The starting design was a 125-residue nanobody that sat against a largely helical patch of its target, a phage tail assembly chaperone from Candidatus Nitrotoga fabula. Its CDR3 loop made most of the contact.

Target sequence: MFKLDQNRTFKAKVPIPVPGASKDAILEFDFIFKDRDQIKDFMESLPSREDDESLQEIVCGWKDVDAEFSPESFTKLLKNYPGAARAILDKYLAEVSVSKTKN

Starting nanobody: EVQLVESGGGLVEAGGSLRLSCVASGLTDRISSMAWFRQVPGQEREFVSHIRWRDGNTYYADSVKGRFTISRDNAKNAMYLQMNELKPDDTAVYYCAADPQFRLGVIKASAFEFWGQGTQVTVSS

Predicted structure:
């Protein structure tokens, strides 16, 4: 049966750039669903916010990390992996849109 | 390295217009976005405007919205700031900045790796 109400969360794997490495590390996140209007508002807010503050609206957990997910550990991820914020956002948008293209 | 050179500054009366240019050279394929900041002596650099290089998406500080227009020419590796309805409060050194180091938030100067030398804009009353 098709469900009109979306699940509140979903999982997806994100390729995280690793400084000095040729290969991305794959990290699985728990993401928070946003509808089309909510995504528009979220995207408009990004330029003026710190990345760890803004991205915590869409990320609520992770798998196979040596620390429990928390505001502090998530901030540490973004600080230690400069490419992570962009990678997380890009994967999230690909998953919540009807378009599954890489463009 | 990326090198950024600003031009187009000068003295103008209030209500007037100026157009700033910033030309990038060097390893320019590393540029993901560019921005304008401005600085009054004794103060921190203030965000003015931002443009994403690939799609031309723009963002403006509230204080300049509706008066300033940022644009780009990817073929020339150039960014422009059209400044209309200038006010004495717009007086500052204007800096071109590039490559926000993979950050989503772009209003802080610390987000940018490459900077120009600045061009003076003076708006007389």
């Amino acid at each position: 049966m098709f469900k009109l109400d979306q699940n509140r969360t979903f999982k997806a794997k994100v390729p995280i750039p690793v400084p000095g490495a040729s290969k991305d590390a794959i990290l699985e996140f728990d993401f928070i669903f946003k509808d089309r209007d909510q995504i528009k508002d979220f995207m408009e807010s990004l330029p003026s916010r710190e990345d760890d503050e803004s991205l915590q609206e869409i990320v609520c957990g992770w798998k196979d990390v040596d620390a429990e997910f928390s505001p502090e550990s998530f901030t540490k991820l973004l600080k230690n992996y400069p490419g992570a914020a962009r990678a997380i956002l890009d994967k999230y948008l690909a998953e919540v849109s009807v378009s599954k293209t890489k463009n | 390295e990326v090198q950024l050179v600003e031009s187009g500054g000068g003295l103008v009366e209030a209500g007037g217009s100026l157009r700033l240019s910033c030309v990038a050279s060097g390893l320019t394929d590393r540029i993901s976005s560019m921005a304008w900041f401005r600085q009054v002596p004794g103060q921190e650099r203030e965000f003015v405007s931002h443009i994403r290089w690939r799609d031309g998406n723009t963002y403006y500080a509230d204080s300049v919205k509706g008066r300033f227009t940022i644009s780009r020419d990817n073929a020339k590796n150039a960014m422009y700031l059209q400044m209309n309805e200038l006010k004495p409060d717009d007086t500052a050194v204007y800096y071109c900045a590039a490559d926000p180091q993979f950050r989503l938030g772009v209003i802080k100067a610390s987000a940018f790796e490459f900077w120009g030398q600045g061009t003076q804009v003076t708006v007389s009353s």

All structures and effects described here are computed predictions that have not been checked by experiment. Residues are numbered sequentially along each chain, without an antibody numbering scheme.

At the centre of the interface, the nanobody's L104 nestled among target residues D51, L55, A85, R86 and L89, while the backbones of L104 and G105 hydrogen-bonded to the target's D51. Further along CDR3, V106 lay against target P47 and bonded to it backbone to backbone, I107 rested on target S48, and K108 formed a salt bridge with target E50. From CDR2, Y59 also leaned on P47, and R52 sat near the like-charged R86 of the target. Each step below was made on the best design up to that point, called the parent sequence, and compared with it.

The first step, K108->L, was predicted to weaken binding greatly. Leucine has no charge with which to keep the lysine's salt bridge to target E50, and the variant could not be placed reliably on the target. A greasy side chain was probably a poor partner for this acidic loop residue.

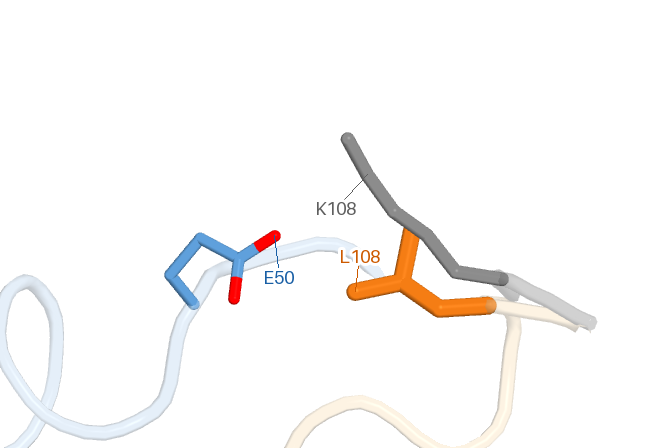
K108->L laid onto the earlier design's pose near target E50, with the old side chain in gray, the new one in orange and the target in blue. Only one of the repeated predictions is pictured each time, with dashes for its possible hydrogen bonds; the text counts only contacts that most of the models share.

With G105->S and I107->G together, predicted binding was reduced. In the parent sequence, G105 bonded through its backbone to target D51 and I107 touched target S48, but the variant's position was too uncertain to show what replaced these contacts. Glycine allows tight approaches and unusual backbone angles that serine may not have matched, although either substitution could have been responsible.

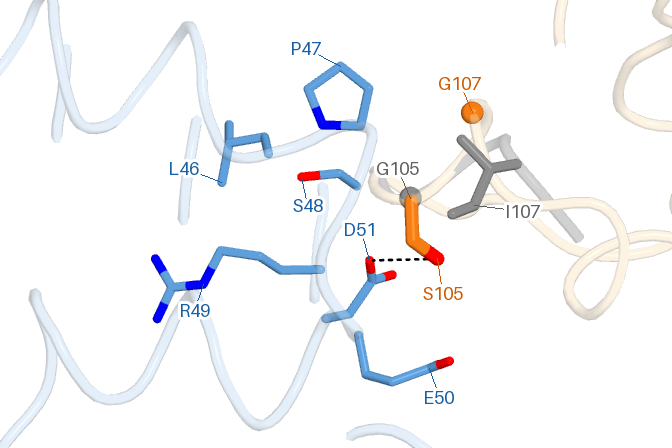
G105->S and I107->G beside the target stretch from L46 to D51.

Combining G105->K with V106->S was predicted to weaken binding sharply. A long, charged side chain now occupied the position bonded to target D51, and a small polar one replaced the valine lying on target P47. No dependable binding arrangement emerged. Lysine might seem a natural partner for the target's nearby acids, but any attraction was apparently outweighed by crowding or lost nonpolar contact.

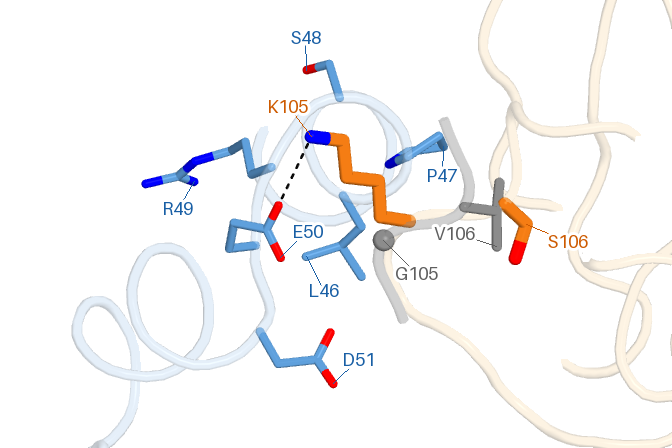
G105->K and V106->S with target residues L46 to D51.

The next pair, F102->P and G105->D, reduced predicted binding. F102 of CDR3 had only grazed target G83 and R86, whereas G105 had bonded to D51, and the variant had no clear placement. Proline restricts the backbone, and aspartate would bring a negative charge near the target's E50 and D51, so either could have unsettled the loop.

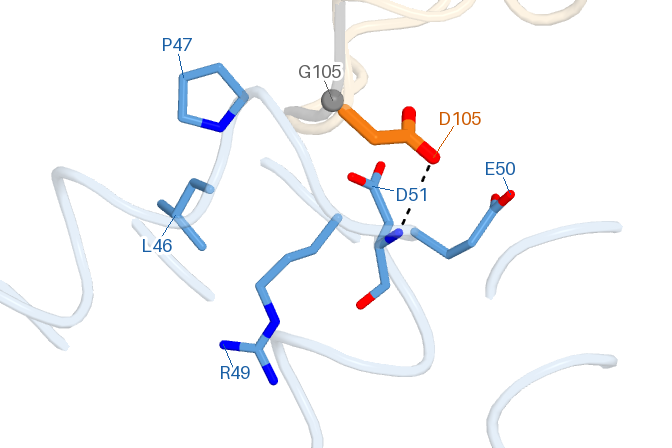
G105->D among target residues L46, P47, R49, E50 and D51.

After Y59->W and F102->G, predicted binding was essentially unchanged, and the starting design remained the parent sequence. Tryptophan lay on target P47 as tyrosine had, in keeping with proline's tendency to sit against aromatic rings. The new glycine made a backbone hydrogen bond to target R86, and the nanobody's I107 picked up contact with P47. These additions brought no net benefit, but the ring at 102 seemed dispensable in this combination.

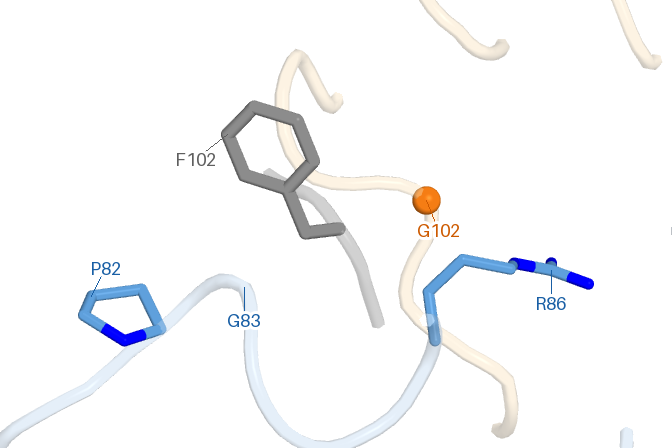
F102->G near target P82, G83 and R86.

V106->I with I107->A was predicted to strengthen binding greatly, and both substitutions entered the parent sequence. Isoleucine at 106 kept the valine's backbone bond and contact with target P47 while offering a little more nonpolar surface. At 107, where isoleucine had rested on target S48, alanine settled against P47 and formed its own backbone-to-backbone bond with it.

The changes spread along the loop. The backbone of F102 bonded to target R86, K108 came against target S48, and S110 hydrogen-bonded to target E50. The nanobody's R52 also no longer sat close to R86. A smaller residue at 107 may have let the whole loop seat better, though this step could not divide the credit between the substitutions.

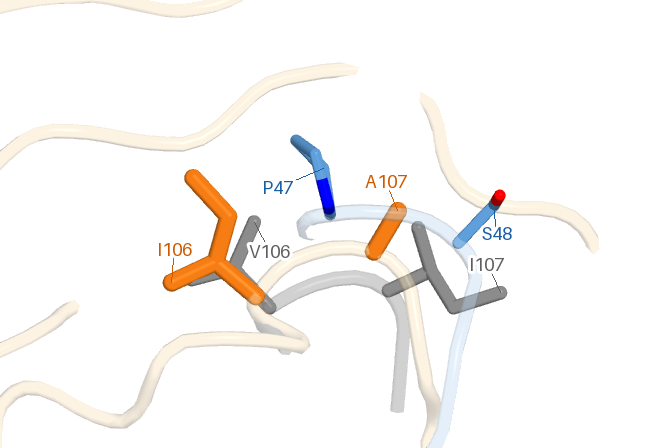
V106->I and I107->A beside target P47 and S48.

Predicted binding was much reduced by R103->K and S110->N, both in CDR3. Asparagine preserved the serine's hydrogen bond to target E50. At 103, however, the backbone bond to target R86 disappeared, and the lysine merely brushed target D51. The nanobody's F102 lost its bond and contact with R86 too, and R52 was again near that like charge. Although both substitutions were chemically mild, together they seem to have loosened the hold on R86.

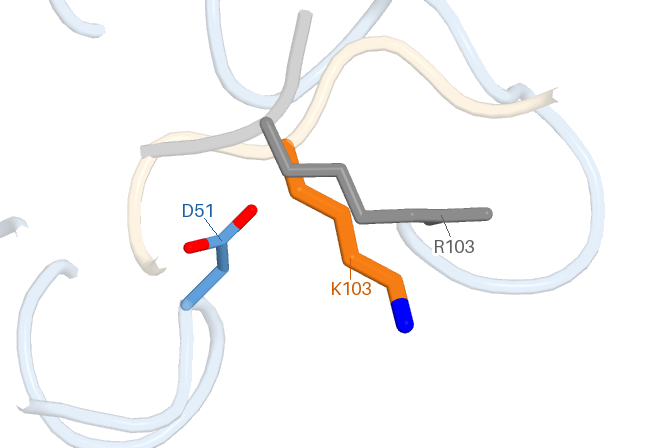
R103->K with target D51.

The following step, Y59->V plus L104->W, was predicted to weaken binding severely. It removed the aromatic ring from target P47 and put the largest side chain where leucine had fitted among target L55, A85 and L89. The resulting complex was too uncertain to read contacts from, but overfilling the leucine's pocket is a plausible cause.

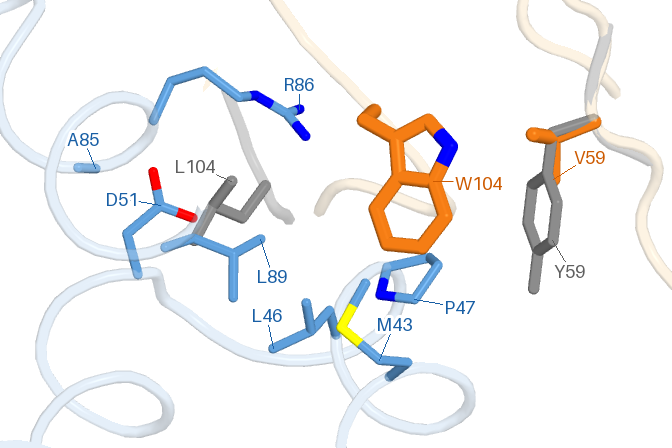
L104->W and Y59->V laid onto the earlier design's pose, with target residues including P47, D51, A85, R86 and L89.

At the same positions, Y59->R and L104->T left predicted binding far lower, with no well-defined placement on the target. Arginine put a flexible, charged chain where the ring had met target P47. Threonine, shorter and more polar than leucine, probably could not fill the nonpolar space by target L55 and L89. The cost of each alone was not resolved.

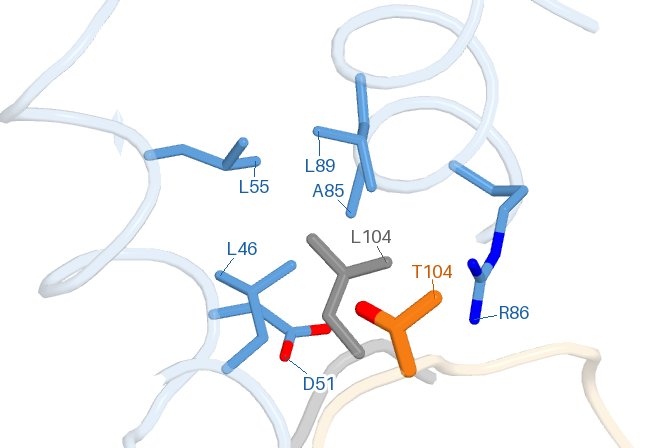
L104->T laid onto the earlier design's pose amid target L46, D51, L55, A85, R86 and L89.

A107->G on its own left predicted binding about the same, so the parent sequence kept alanine. Glycine gave up the methyl group's contact with target P47 but retained the backbone bond to it. This suggests that the close approach of the main chain mattered more here than the side chain did.

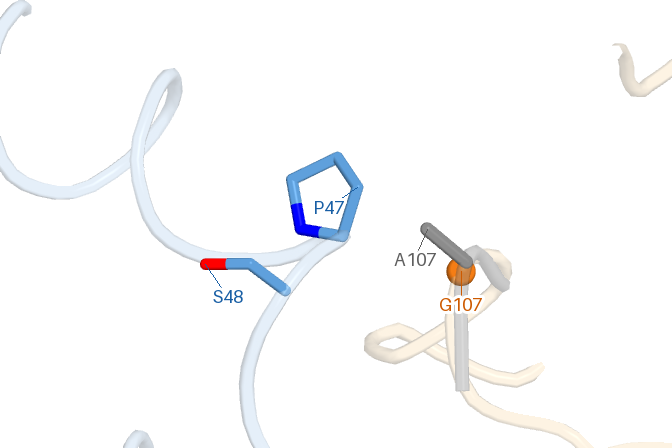
A107->G next to target P47 and S48.

When A107->R was paired with K108->L, predicted binding fell steeply. Locally, little seemed to change: arginine kept the alanine's bond and contact with target P47, and leucine lay along target S48, R49 and E50 as lysine had. Further back in the loop, though, F102 and R103 lost their backbone bonds to target R86. Altering one end of the binding segment may have shifted the other.

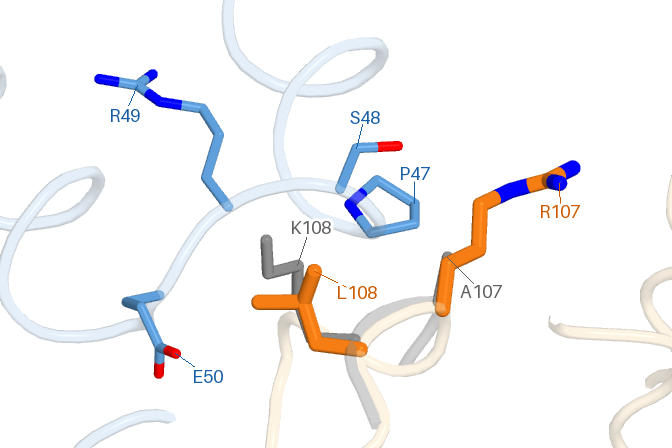
A107->R and K108->L along target P47, S48, R49 and E50.

The single substitution F112->Y improved predicted binding and was carried into the parent sequence. Neither phenylalanine nor tyrosine at this CDR3 position made lasting contact with the target, so the contacts do not explain the gain. The added hydroxyl might have helped support the loop's shape, but that is conjecture.

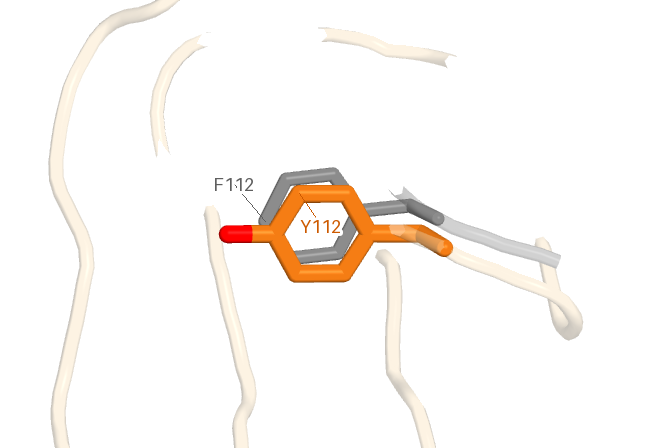
F112->Y, with no target residue close enough to be drawn.

Next, F102->E was predicted to weaken binding. Phenylalanine had rested on target R86 and bonded to it through the backbone. Glutamate stayed in contact and formed a salt bridge with the arginine, but the backbone bonds to R86 from both 102 and its neighbour R103 were gone. Pairing the charges apparently did not repay the loss of those main-chain interactions.

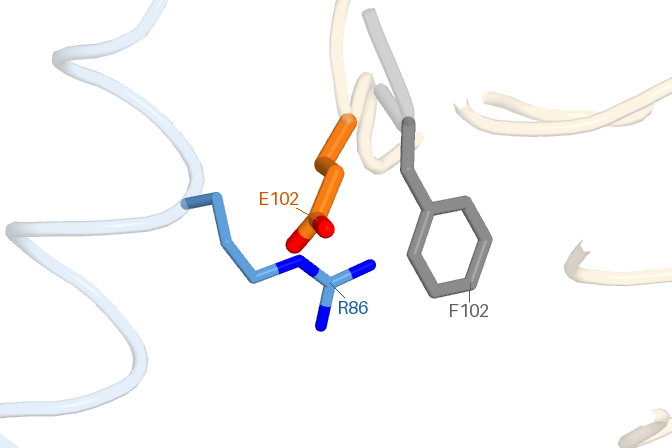
F102->E beside target R86.

In CDR2, Y59->E reduced predicted binding. The tyrosine had leaned on target P47, while glutamate found no consistent partner on the target. A proline ring offers a nonpolar surface and no charge to pair with, which probably explains why an aromatic residue suited this position better.

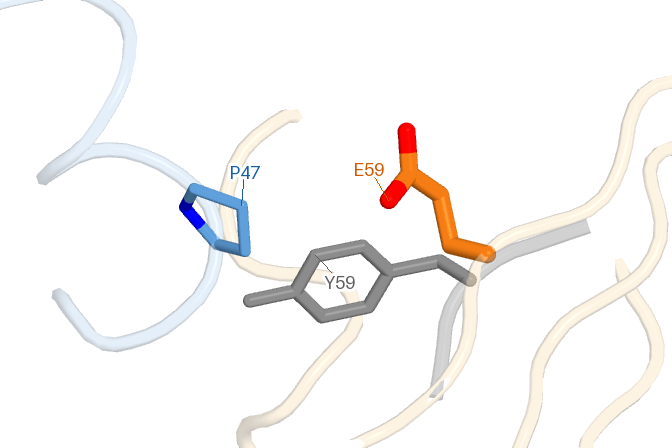
Y59->E with target P47.

Predicted binding dropped a long way with I106->R. Arginine still touched target P47 and kept the isoleucine's backbone bond to it, but the nanobody's R103 lost its backbone bond to target R86. The contacts account only partly for so large an effect. A compact hydrophobic residue may seat the loop against the proline better than a long, charged one can.

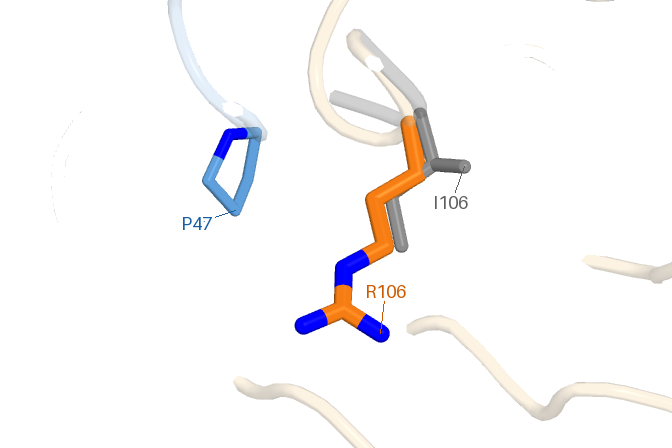
I106->R next to target P47.

L104->F was predicted to weaken binding substantially. The ring reached all of the leucine's target neighbours, D51, L55, A85, R86 and L89, and touched L46 as well. Yet the backbone bond from 104 to D51 was lost, along with the bond from R103 to target R86 and the contact between A107 and target P47. The pocket seemed to admit a larger side chain only by displacing the loop around it.

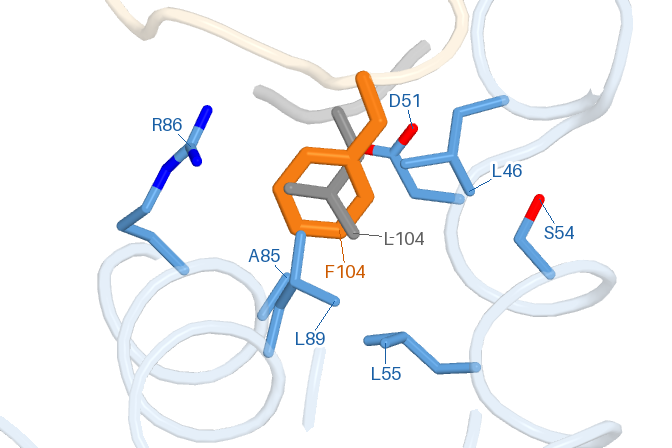
L104->F among target L46, D51, S54, L55, A85, R86 and L89.

With A107->R, this time made alone, predicted binding was greatly reduced. Alanine had sat snugly against target P47, whereas the arginine variant had no trustworthy position on the target. Arginine was therefore costly even with the nanobody's K108 intact. Since glycine had been tolerated, the likeliest reading is that position 107 favored a small, uncharged residue.

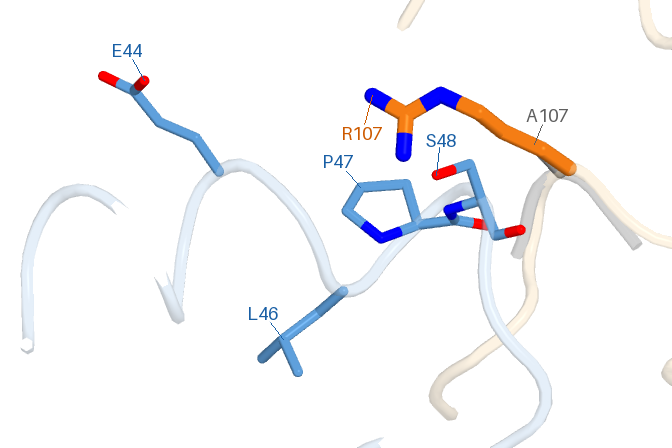
A107->R laid onto the earlier design's pose near target E44, L46, P47 and S48.

Introducing L104->Y and I106->W together was predicted to weaken binding by a wide margin. Large aromatic groups replaced both the leucine in the target's pocket and the isoleucine on target P47, and no reliable new contacts could be identified. Excess bulk is a reasonable inference, consistent with the effect of phenylalanine at 104.

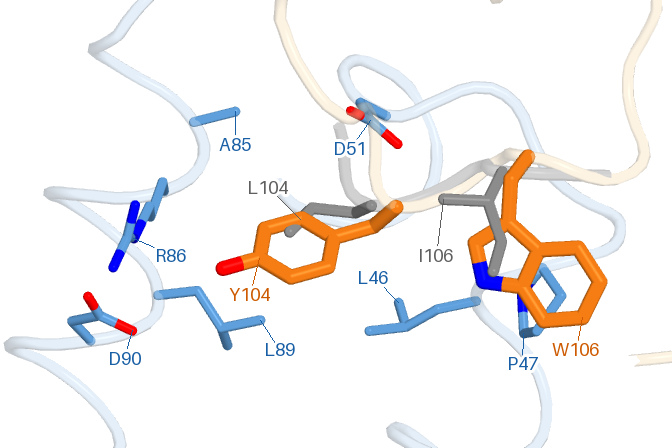
L104->Y and I106->W with target residues including P47, D51, A85, R86 and L89.

For F102->L with G105->T, predicted binding was strongly reduced. The original residues had made backbone bonds to target R86 and D51, respectively, and how the variant would sit remained unclear. Threonine branches close to the main chain and may have fitted poorly where glycine had been. Every variant that replaced G105 fared worse, although each also carried a second substitution.

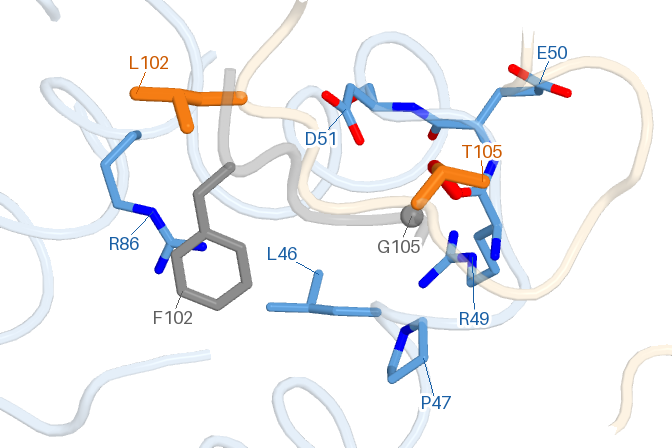
F102->L and G105->T with target L46, P47, R49, E50, D51 and R86.

The best design overall carried V106->I, I107->A and F112->Y. Its predicted binding was greatly improved over the starting nanobody's, and its interface was modelled with confidence.

Final nanobody: EVQLVESGGGLVEAGGSLRLSCVASGLTDRISSMAWFRQVPGQEREFVSHIRWRDGNTYYADSVKGRFTISRDNAKNAMYLQMNELKPDDTAVYYCAADPQFRLGIAKASAYEFWGQGTQVTVSS

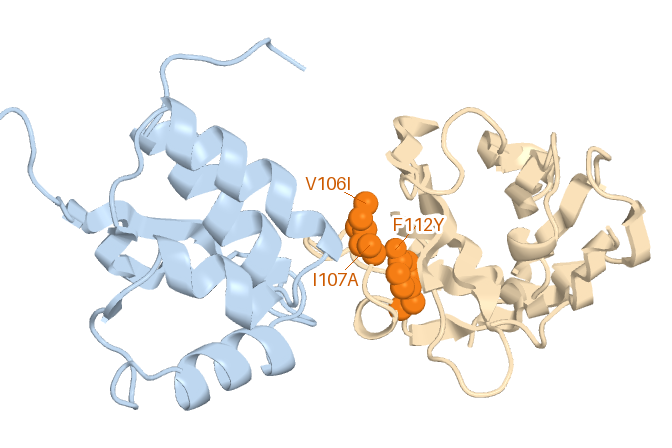
The whole final complex, with the target in pale blue, the nanobody in pale orange and the side chains changed by V106->I, I107->A and F112->Y as orange spheres.

For this target, the predictions favored a CDR3 whose backbone lay close enough to hydrogen-bond along the site: binder positions 102 and 103 to target R86, 104 and 105 to target D51, and 106 and 107 to target P47. The preferred side chains were leucine at 104 for the pocket by target L55, A85 and L89, a compact hydrophobic residue such as isoleucine at 106, and alanine or glycine at 107. Glycine was the safest choice at 105.

Around that core, the predictions supported an aromatic residue at binder position 59 against target P47, and lysine at 108 beside target E50. The best design also kept Q101 on target P82, F102 and R103 by target R86, and S110 bonded to E50, while tyrosine at 112 helped without steady target contact. The changes to avoid were aromatic bulk at 104, arginine at 106 or 107, glutamate at 59 or 102, and leucine at 108. Even a new salt bridge or broader nonpolar contact was predicted to weaken binding when it came at the expense of the loop's backbone hydrogen bonds.